A binder for this site on dTDP-4-dehydrorhamnose reductase from Flavobacteriales has to satisfy two kinds of chemistry at once. Aromatic and aliphatic side chains offer surface to bury, but they lie among charged and polar groups that need partners when water is displaced. The binder here is a nanobody of 117 residues. All structures and outcomes below come from computation, so any effect on binding is a prediction and has not been measured.

The target sequence, possibly a single domain of the enzyme, is: MIRVLIFGGSSSIGTAIFKELNPFYDLHATYYKQIRFSSNKRYLYYDLKDDPVFILNKLNPDIIISGLKGNFNLQVKYYDKIIKYCEAFNSKLMFISSSSVFDSFVNFPSYEEDKTFSQSIYGRFNIHIENKLFRMKSSNWTINRSAMIFSSKSKRIDQIKESIINLSPIEIFPNLIININSENLLAKHLHYMISRNLNGIFHHGSKDLINHEELIKIIIEKLNLRAVKFKYVYTTNNNRYISLLSNKNSFPKHLNFTFDSILEKID

The starting nanobody is: QVQLQESGGGLVQAGGSLRLSCAASGSTFDDLELGWYRQAPGKQRELVAVIGEDNTFIADSVKGRFTISRDNAKNTVYLQMDSLRPEDTAVYYCNALDEDNFGVQYWGQGTQVTVSS

Computed backbone of the complex, before any changes:
């Protein structure tokens, strides 16, 4: 049975991946401060300050899914150790990257083959880790860039609800064009990639794009919210894209989704 | 909406030290990536240093001489500049980047740093 280890398993993305994979694989995960996971025998404590080699030698995972947060210098040391393990034992690192590896002010959607660039420390960190993976044998890695997460439990939806309660205006970016994802749909994509032993760079998000103004107005309608005030924020005169599209046709039709399929589930 | 106000620029002799400060207002300071850029006359604006919650990046040209830090209680970011050289002469800009707000950036008006030989 294939053994899978999730570093950062207590996050919203990590828990979605755990639920998706647990019925099919010998699945293990890490947690840090969320002590409710300490009672689950599949969860192991891991502090980013610690050397991950102890966990790797104990579990001998075939696949490592990594979406840790925390100090970037500690993460670089951590990734160096994970990379060495994967090379030595011919294991695969599935890296959870981000749309932040692309400039937020481009005039077109971004595809897997497009050049990365970021002004943010978070985006530059993700680019740095991606560059380390490019040096590995292609069978040892995947890079998984997700579009922005919208779900009932996401921070973005919570912020909308909080703004209404506080009578604060909701910001609308009328020139912003995005696509979206959810934790559960990302987990389903990763499951398919494991089952098909896929490698390389993958963009995960709705197949269609939406203007931010339209997106916010649909969310407000779905949540049945009243007395909403908007603040229109123009950052450029032209459309700008935070959008991850793909030309690879890597996923079957039932795993290709529209933004509507995500928005229908928001409550 | 984030507003940024720099202070601490001025004239200093080569080998000297200077500390720049930037006060931020109007947003959740702790979630912002804060940084310093500089622009010498006739040159492009270049990144000097960036600090997130507990993560930093320092440009190679100033590594070992400049230190970035933040004080969340005071909503302030600092650039400690030691062993200053004439080539560090530039206008220094405070920057805030809100990754959670679609990568929006905010800029201060800048403060002049002049290093004499």
């Amino acid at each position: 049975m294939i053994r899978v280890l999730i570093f950062g398993g207590s996050s919203s993305i990590g828990t979605a991946i755990f639920k998706e994979l647990n019925p099919f694989y010998d699945l293990h995960a890490t947690y840090y401060k969320q002590i409710r996971f300490s009672s689950n025998k599949r969860y192991l404590y891991y502090d980013l300050k610690d050397d991950p080699v102890f966990i790797l030698n104990k579990l001998n995972p075939d696949i490592i899914i990594s979406g840790l947060k925390g100090n970037f210098n500690l993460q670089v040391k951590y990734y160096d150790k994970i990379i060495k393990y994967c090379e030595a034992f011919n294991s695969k690192l599935m890296f959870i990257s981000s749309s932040s590896v692309f400039d937020s002010f481009v005039n077109f959607p971004s595809y897997e083959e497009d050049k990365t660039f970021s002004q943010s420390i978070y985006g530059r960190f993700n680019i740095h880790i991606e560059n380390k993976l490019f040096r590995m044998k292609s069978s040892n890695w995947t890079i998984n860039r997700s579009a922005m997460i919208f779900s009932s439990k996401s921070k973005r939806i919570d912020q909308i609800k909080e703004s209404i309660i506080n009578l604060s205006p909701i910001e609308i970016f009328p020139n912003l064009i995005i696509n979206i994802n959810s934790e559960n749909l990302l987990a389903k994509h990763l499951h398919y990639m494991i089952s098909r032993n896929l490698n390389g760079i993958f963009h995960h998000g709705s197949k269609d794009l939406i203007n931010h103004e339209e997106l916010i107005k649909i969310i407000i309608e779905k949540l049945n919210l009243r007395a909403v005030k908007f603040k229109y924020v123009y950052t450029t005169n032209n459309n700008r894209y935070i959008s991850l599209l793909s030309n690879k046709n890597s996923f079957p039709k039932h795993l290709n989704f529209t933004f509507d399929s995500i928005l229908e589930k928001i409550d | 909406q984030v507003q940024l106000q720099e202070s601490g620029g001025g004239l200093v002799q080569a080998g000297g030290s200077l500390r720049l400060s930037c006060a931020a207002s109007g947003s959740t300071f702790d979630d912002l990536e804060l940084g310093w850029y500089r622009q010498a006359p006739g040159k492009q604006r270049e990144l000097v240093a960036v600090i997130g919650e507990d993560n930093t990046f320092i440009a190679d040209s100033v590594k070992g001489r400049f230190t970035i830090s933040r004080d969340n209680a005071k909503n302030t970011v600092y650039l400690q500049m030691d062993s200053l050289r004439p080539e560090d002469t530039a206008v220094y800009y405070c920057n805030a980047l809100d990754e959670d707000n679609f990568g929006v950036q905010y800029w201060g008006q800048g403060t002049q740093v002049t290093v004499s030989s």

Residues are numbered sequentially along each chain, without an antibody numbering scheme. Each step changes the nanobody and is compared with the reference, the best design up to that point.

The first step is V50I/L97W/F102L. Val50 in CDR2 rests on the target's Ile121, and Leu97 in CDR3 on its Gln119 and Ser120. Phe102, also in CDR3, sits among target residues Met148, Phe173, Leu176, His212 and Ile242. The variant scores far below the reference and has no reliable pose. Crowding at 97 or an underfilled pocket at 102 could be responsible, but the changes cannot be separated.

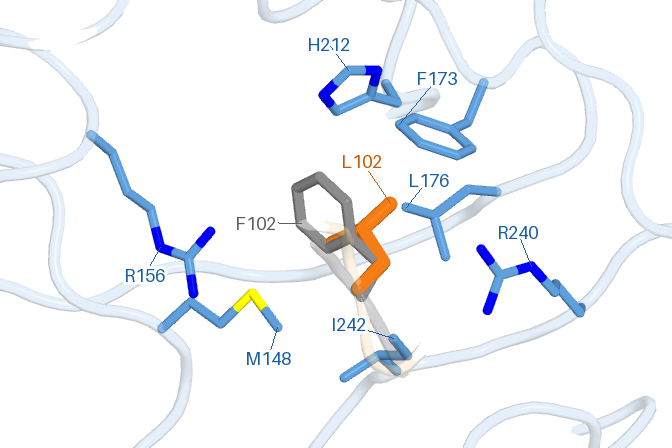
F102L near target Met148, Phe173 and His212, with the variant laid onto the earlier pose, the old side chain gray, the new one orange and target residues blue. The close-ups each come from a single predicted structure, whose polar contacts are dashed; only those that persist from model to model count as bonds in the text.

Next comes D54E/F102W. Asp54 in CDR2 only grazes the target's Asn71, while Phe102 occupies the largely hydrophobic pocket just described. This pair scores above the reference and replaces it. Glu54 forms hydrogen bonds with Asn71. Trp102 keeps the old contacts, including a backbone hydrogen bond to target Arg240, extends to Phe150 and Ile178, and hydrogen-bonds to His212. The larger indole plausibly fills the pocket better, though Glu54 may share the credit.

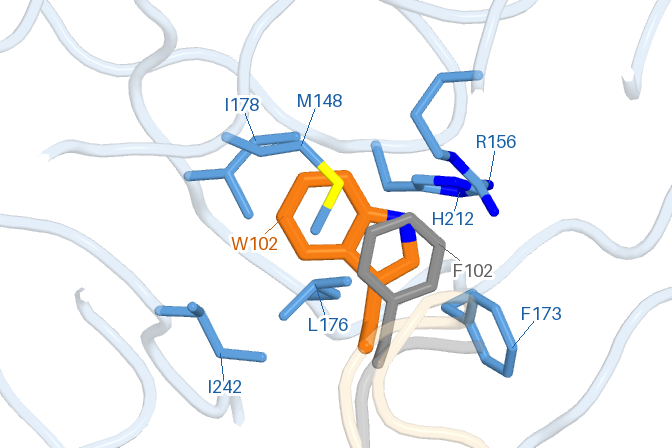
F102W among target Met148, Phe173, Leu176, Ile178, His212 and Ile242.

L97F puts an aromatic ring in place of the leucine lying against target Gln119 and Ser120. It scores below the reference. Phe97 touches Ser120 but loses Gln119, and the nanobody's Gln1 leaves target Lys231. A rigid ring may follow this polar loop less closely than leucine does.

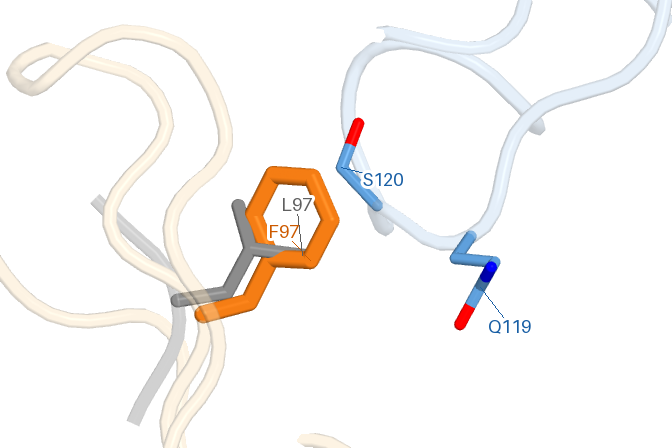
L97F beside target Gln119 and Ser120.

N55V/L97Y changes the same leucine together with Asn55 in CDR2, which packs against the target's Phe72 and hydrogen-bonds to its backbone. The result falls far below the reference. Val55 touches Asn71 and Phe72 but cannot make that bond, and Tyr97 retains only Ser120. The nanobody's Glu54 and Glu99 also lose hydrogen bonds, suggesting a disturbance across both loops.

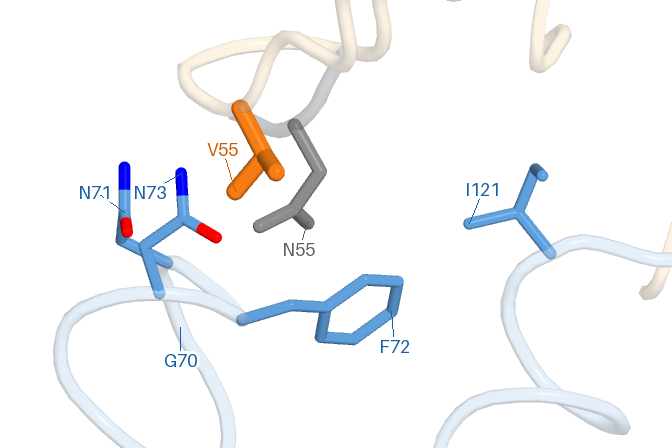
N55V near target Asn71, Phe72 and Ile121.

In Q105R, the CDR3 glutamine that hydrogen-bonds to target Gln119 becomes arginine. The design scores below the reference. Arg105 merely brushes the target's Phe105, Gln119, Ser120 and Thr235, and CDR2 contacts rearrange. The shorter, neutral amide appears better matched to Gln119.

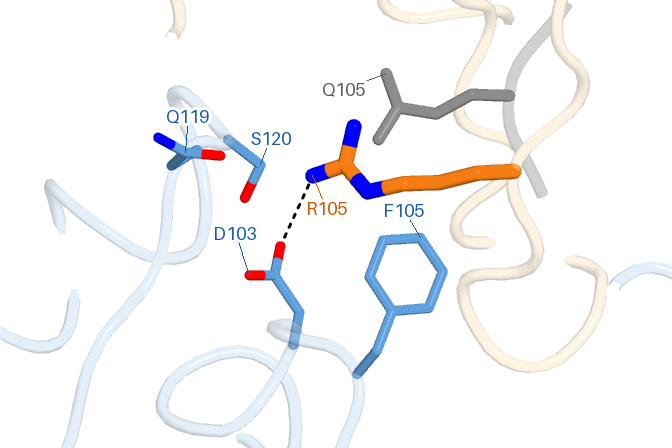
Q105R with target Phe105, Gln119 and Ser120.

I51L/G103L alters two residues on the fringe of the interface: Ile51 in CDR2 scarcely meets target Ile121, and Gly103 in CDR3 grazes target Ser104 and Phe105. It scores far below the reference, with no dependable placement on the target. Such sparse contacts do not explain the drop. Glycine may permit a backbone shape that Trp102 needs, or Ile51 may support its own loop.

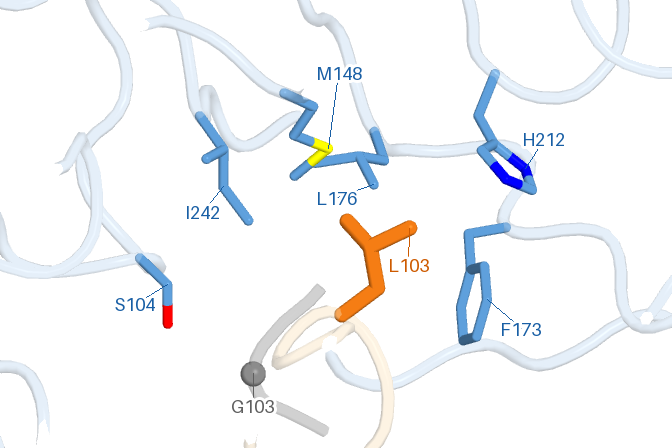
G103L near target Ser104, Phe173 and Ile242.

L97I/G103T introduces beta-branched side chains in place of Leu97, on target Gln119 and Ser120, and Gly103, beside target Ser104. Here too the design scores far below the reference and its pose is uncertain. Branching close to the backbone restricts conformation and could distort CDR3 from either position.

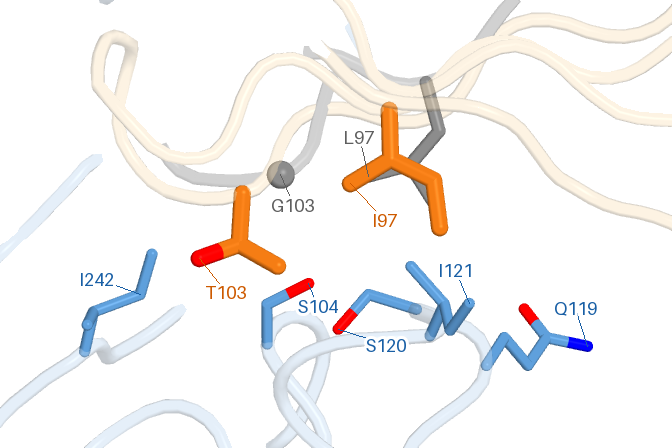
L97I/G103T near target Ser104, Gln119 and Ser120.

N55I replaces only the asparagine that bonds to the backbone of target Phe72. It scores below the reference. Ile55 packs against the target's Phe72, Asn73 and Ile121, but the hydrogen bond is gone, and the nanobody's Leu97 slips off Gln119. Broader nonpolar contact apparently does not repay the loss of a well-placed polar bond.

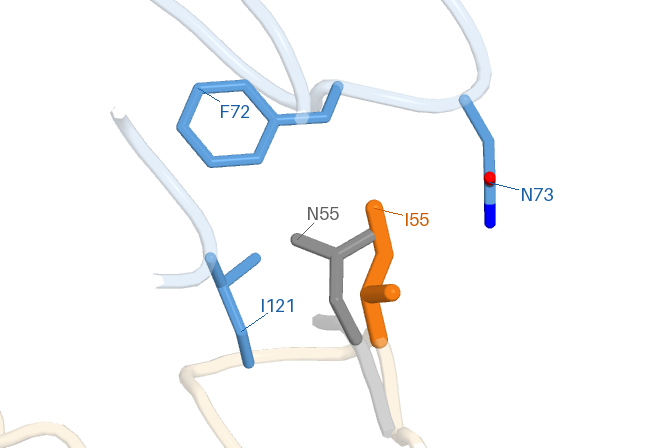
N55I with target Phe72, Asn73 and Ile121, the old binder laid onto the new pose.

E33V turns to CDR1, where Glu33 lies against target Ser120 and Ile121 and hydrogen-bonds to the backbone of Ile121 and Tyr122. This single change scores far below the reference and leaves no trustworthy pose. A carboxylate can accept bonds from neighboring backbone NH groups, whereas valine has neither the reach nor the polarity. Glu33 is therefore likely to be an anchor.

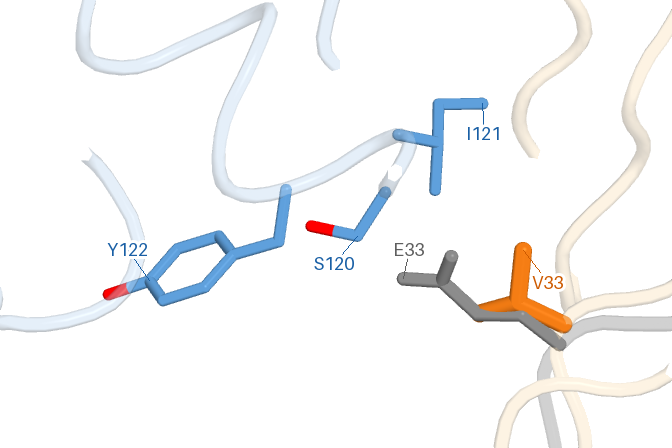
E33V beside target Ser120, Ile121 and Tyr122.

V50T/N55T places threonine at the Val50 contact with target Ile121 and the Asn55 contact with target Phe72. The pair scores below the reference. Both packing contacts survive, but Thr55 makes no bond to the Phe72 backbone. Its hydroxyl may not reach far enough, and Thr50 may pay for bringing a polar group against a hydrocarbon.

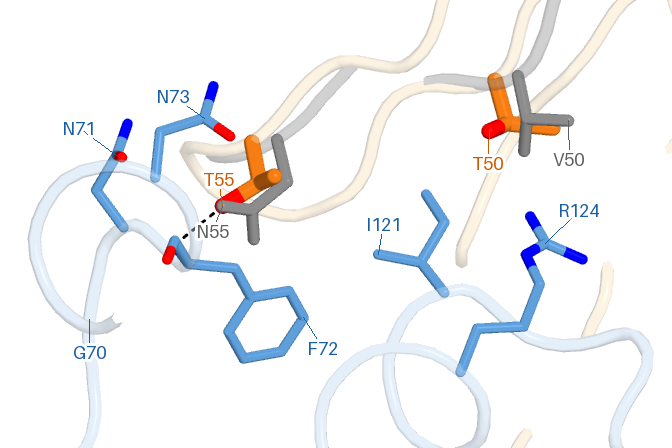
V50T/N55T near target Phe72 and Ile121.

N101K changes a CDR3 asparagine that hydrogen-bonds to target Glu171 and rests on Phe173. The variant scores above the reference and is carried forward. Lys101 forms a salt bridge with Glu171 while still packing on Phe173. Elsewhere the nanobody's Tyr37, Glu99 and Asp100 gain hydrogen bonds to target Arg124, Arg156 and Gln159, respectively, although Glu33 and Glu54 lose some bonding. Lysine seems to suit both neighbors, offering charge to the acid and methylene groups to the ring.

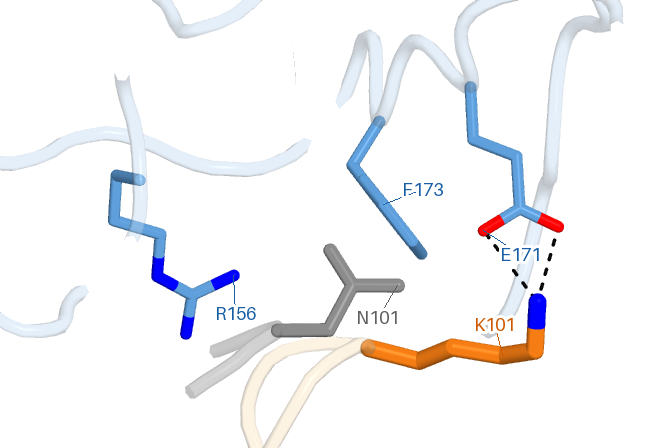
N101K with target Arg156, Glu171 and Phe173.

E99W/K101N/W102F restores the original residues at the Glu171 salt bridge and the hydrophobic pocket, and replaces Glu99, which hydrogen-bonds to target Ser120 and, through its backbone, Arg156. It scores far below the reference. Trp99 packs on the target's Ser99, Ser100, Tyr122 and Met148 but makes neither bond. Asn101 returns to an ordinary hydrogen bond, and Phe102 loses target Ile178 and its packing on Arg156. With two earlier changes undone, the cost of Trp99 itself is unknown.

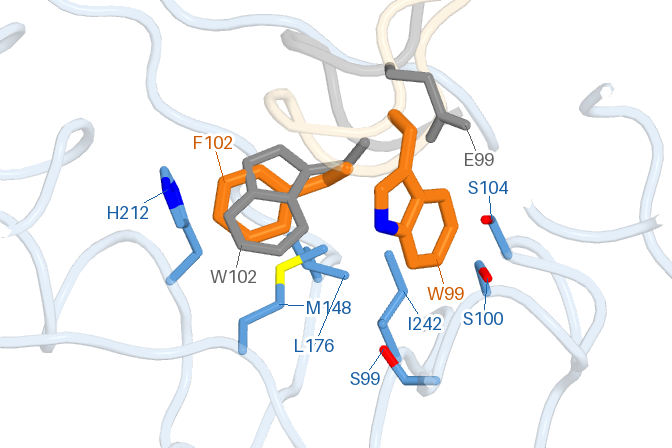
E99W/W102F near target Ser99, Ser100, Met148 and His212.

N55L/K101N changes the residues bonded to the target's Phe72 backbone and Glu171 side chain. This combination also scores far below the reference. Leu55 packs on target Phe72 and Ile121 without a hydrogen bond, while Asn101 gives up the salt bridge, and the bonds gained alongside Lys101 disappear. Both losses probably contribute.

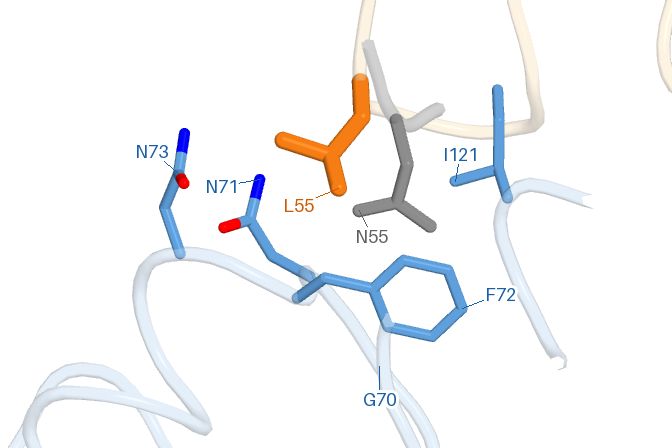
N55L near target Phe72 and Ile121.

G52L/F57E/E99R spans CDR2 and CDR3. Gly52 hardly touches target Ile121, Phe57 packs on target Ile121 and Phe125, and Glu99 bonds to target Ser120 and Arg156. The design scores above the reference and takes its place. Leu52 now packs on Ile121, and Glu57 keeps that contact while forming a salt bridge with target Arg124, which loses its bond to the nanobody's Tyr37. Arg99 lies against target Tyr122 and retains the backbone bond to Arg156, while Glu33 takes over bonding to Ser120. Added packing and charge pairing are both plausible causes, but no change is tested alone.

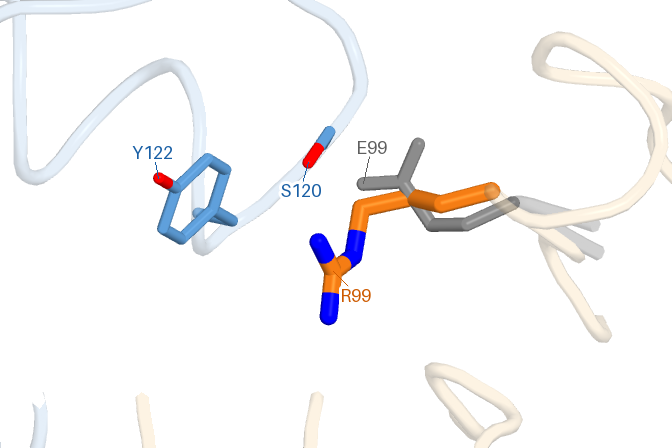
E99R beside target Ser120 and Tyr122.

L97H/V104E replaces Leu97, on target Gln119 and Ser120, and Val104, a CDR3 residue now resting on target Thr235. It scores far below the reference. Glu104 gains a hydrogen bond to Thr235 and a salt bridge with target Arg240, but His97 loses Gln119, and the Glu33 bond to Ser120 and Arg99 bond to Arg156 disappear. A ring at 97 may again fit poorly, or the new salt bridge may not repay the cost of desolvating its charges.

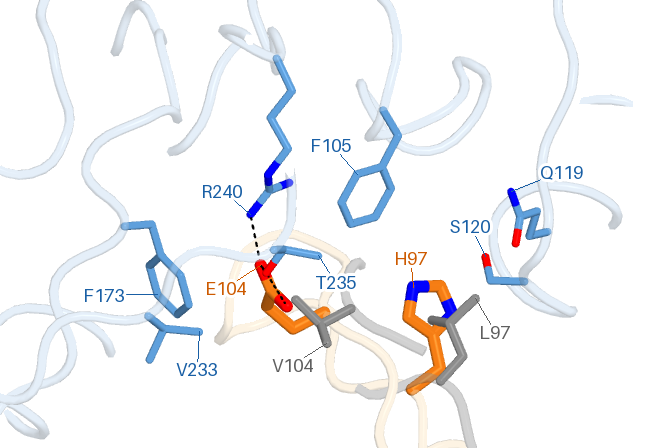
L97H/V104E with target Gln119, Ser120, Thr235 and Arg240.

V50Y/K101R/G103A enlarges three residues: Val50 on target Ile121, Lys101 on target Glu171 and Phe173, and Gly103 near target Ser104. The variant scores below the reference. Tyr50 and Ala103 find no new partners, Arg101 keeps the salt bridge but leaves Phe173, and the nanobody's Gln105 loses its bond to Gln119. Preserving the charge is not enough in this combination, although any of the changes could be responsible.

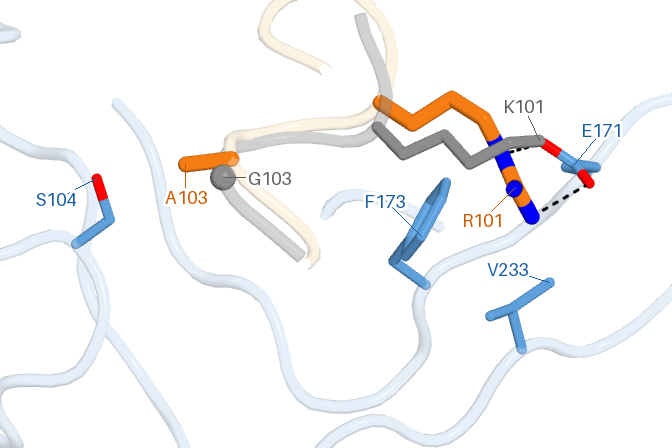
K101R/G103A near target Ser104, Glu171 and Phe173.

K101Y exchanges the lysine on target Glu171 and Phe173 for a neutral aromatic residue. It scores far below the reference. Tyr101 leaves both partners and only skims target Met148, Arg156 and Gln159, while neighboring Arg99 and Asp100 lose hydrogen bonds. The nanobody's Tyr106 bonds to Glu171 instead, and Asp31 pairs with target Lys155, but these do not compensate. This supports the inference that the lysine's charge pairing helps seat CDR3.

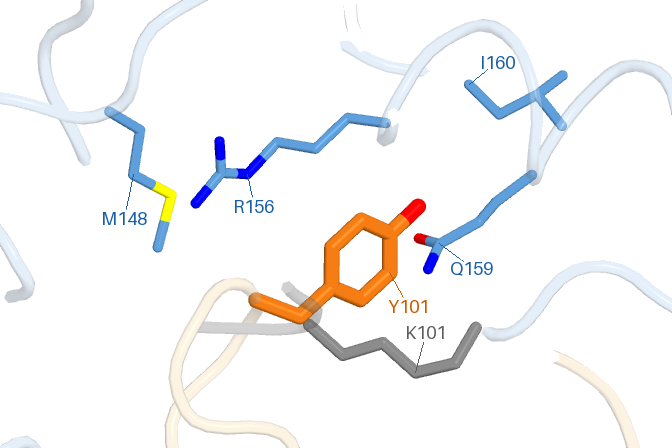
K101Y near target Met148, Arg156 and Gln159, the old binder laid onto the new pose.

The best design overall is the one produced by G52L/F57E/E99R. It carries G52L/D54E/F57E/E99R/N101K/F102W relative to the start, scores far above the starting nanobody, and has a confidently predicted interface.

Its sequence is: QVQLQESGGGLVQAGGSLRLSCAASGSTFDDLELGWYRQAPGKQRELVAVILEENTEIADSVKGRFTISRDNAKNTVYLQMDSLRPEDTAVYYCNALDRDKWGVQYWGQGTQVTVSS

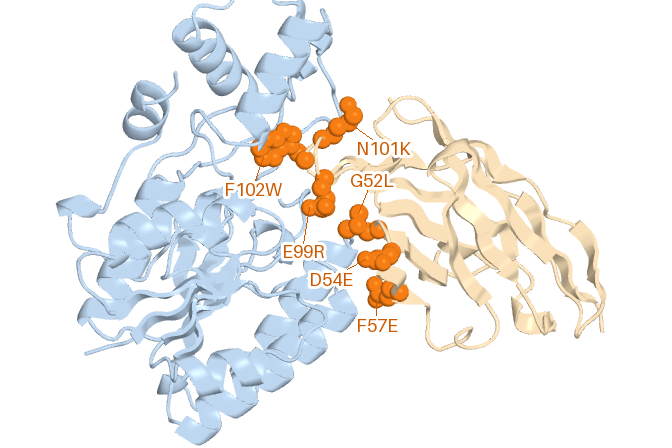
The final complex, with the target pale blue, the nanobody pale orange and side chains that differ from the start as orange spheres.

For this target, the predictions favor a CDR3 with a large aromatic side chain at 102, filling the pocket around target Met148, Phe150, Phe173, Leu176, Ile178, His212 and Ile242. Beside it they favor lysine at 101, which pairs with target Glu171 while lying on Phe173. Asp100, never varied, supplies a salt bridge to target Lys155.

Around the target's Gln119 to Arg124, the favored arrangement combines hydrogen bonding with compact packing: Glu33 on the backbone, Gln105 on Gln119, Leu97 on Gln119 and Ser120, and Val50 on Ile121. Leu52 on Ile121, Glu57 opposite Arg124 and Arg99 against Tyr122 are supported as a group. At 55, asparagine is preferred, probably because it reaches the backbone of target Phe72.

The predictions argue against trading the polar groups at 33 and 55 for hydrocarbon, placing rings at 97, putting arginine at 105, or removing the charge at 101. Gly103 is also best retained, although it is only ever changed alongside other residues. Extra bulk or charge appears useful when it finds a matching partner and leaves the main polar anchors in place.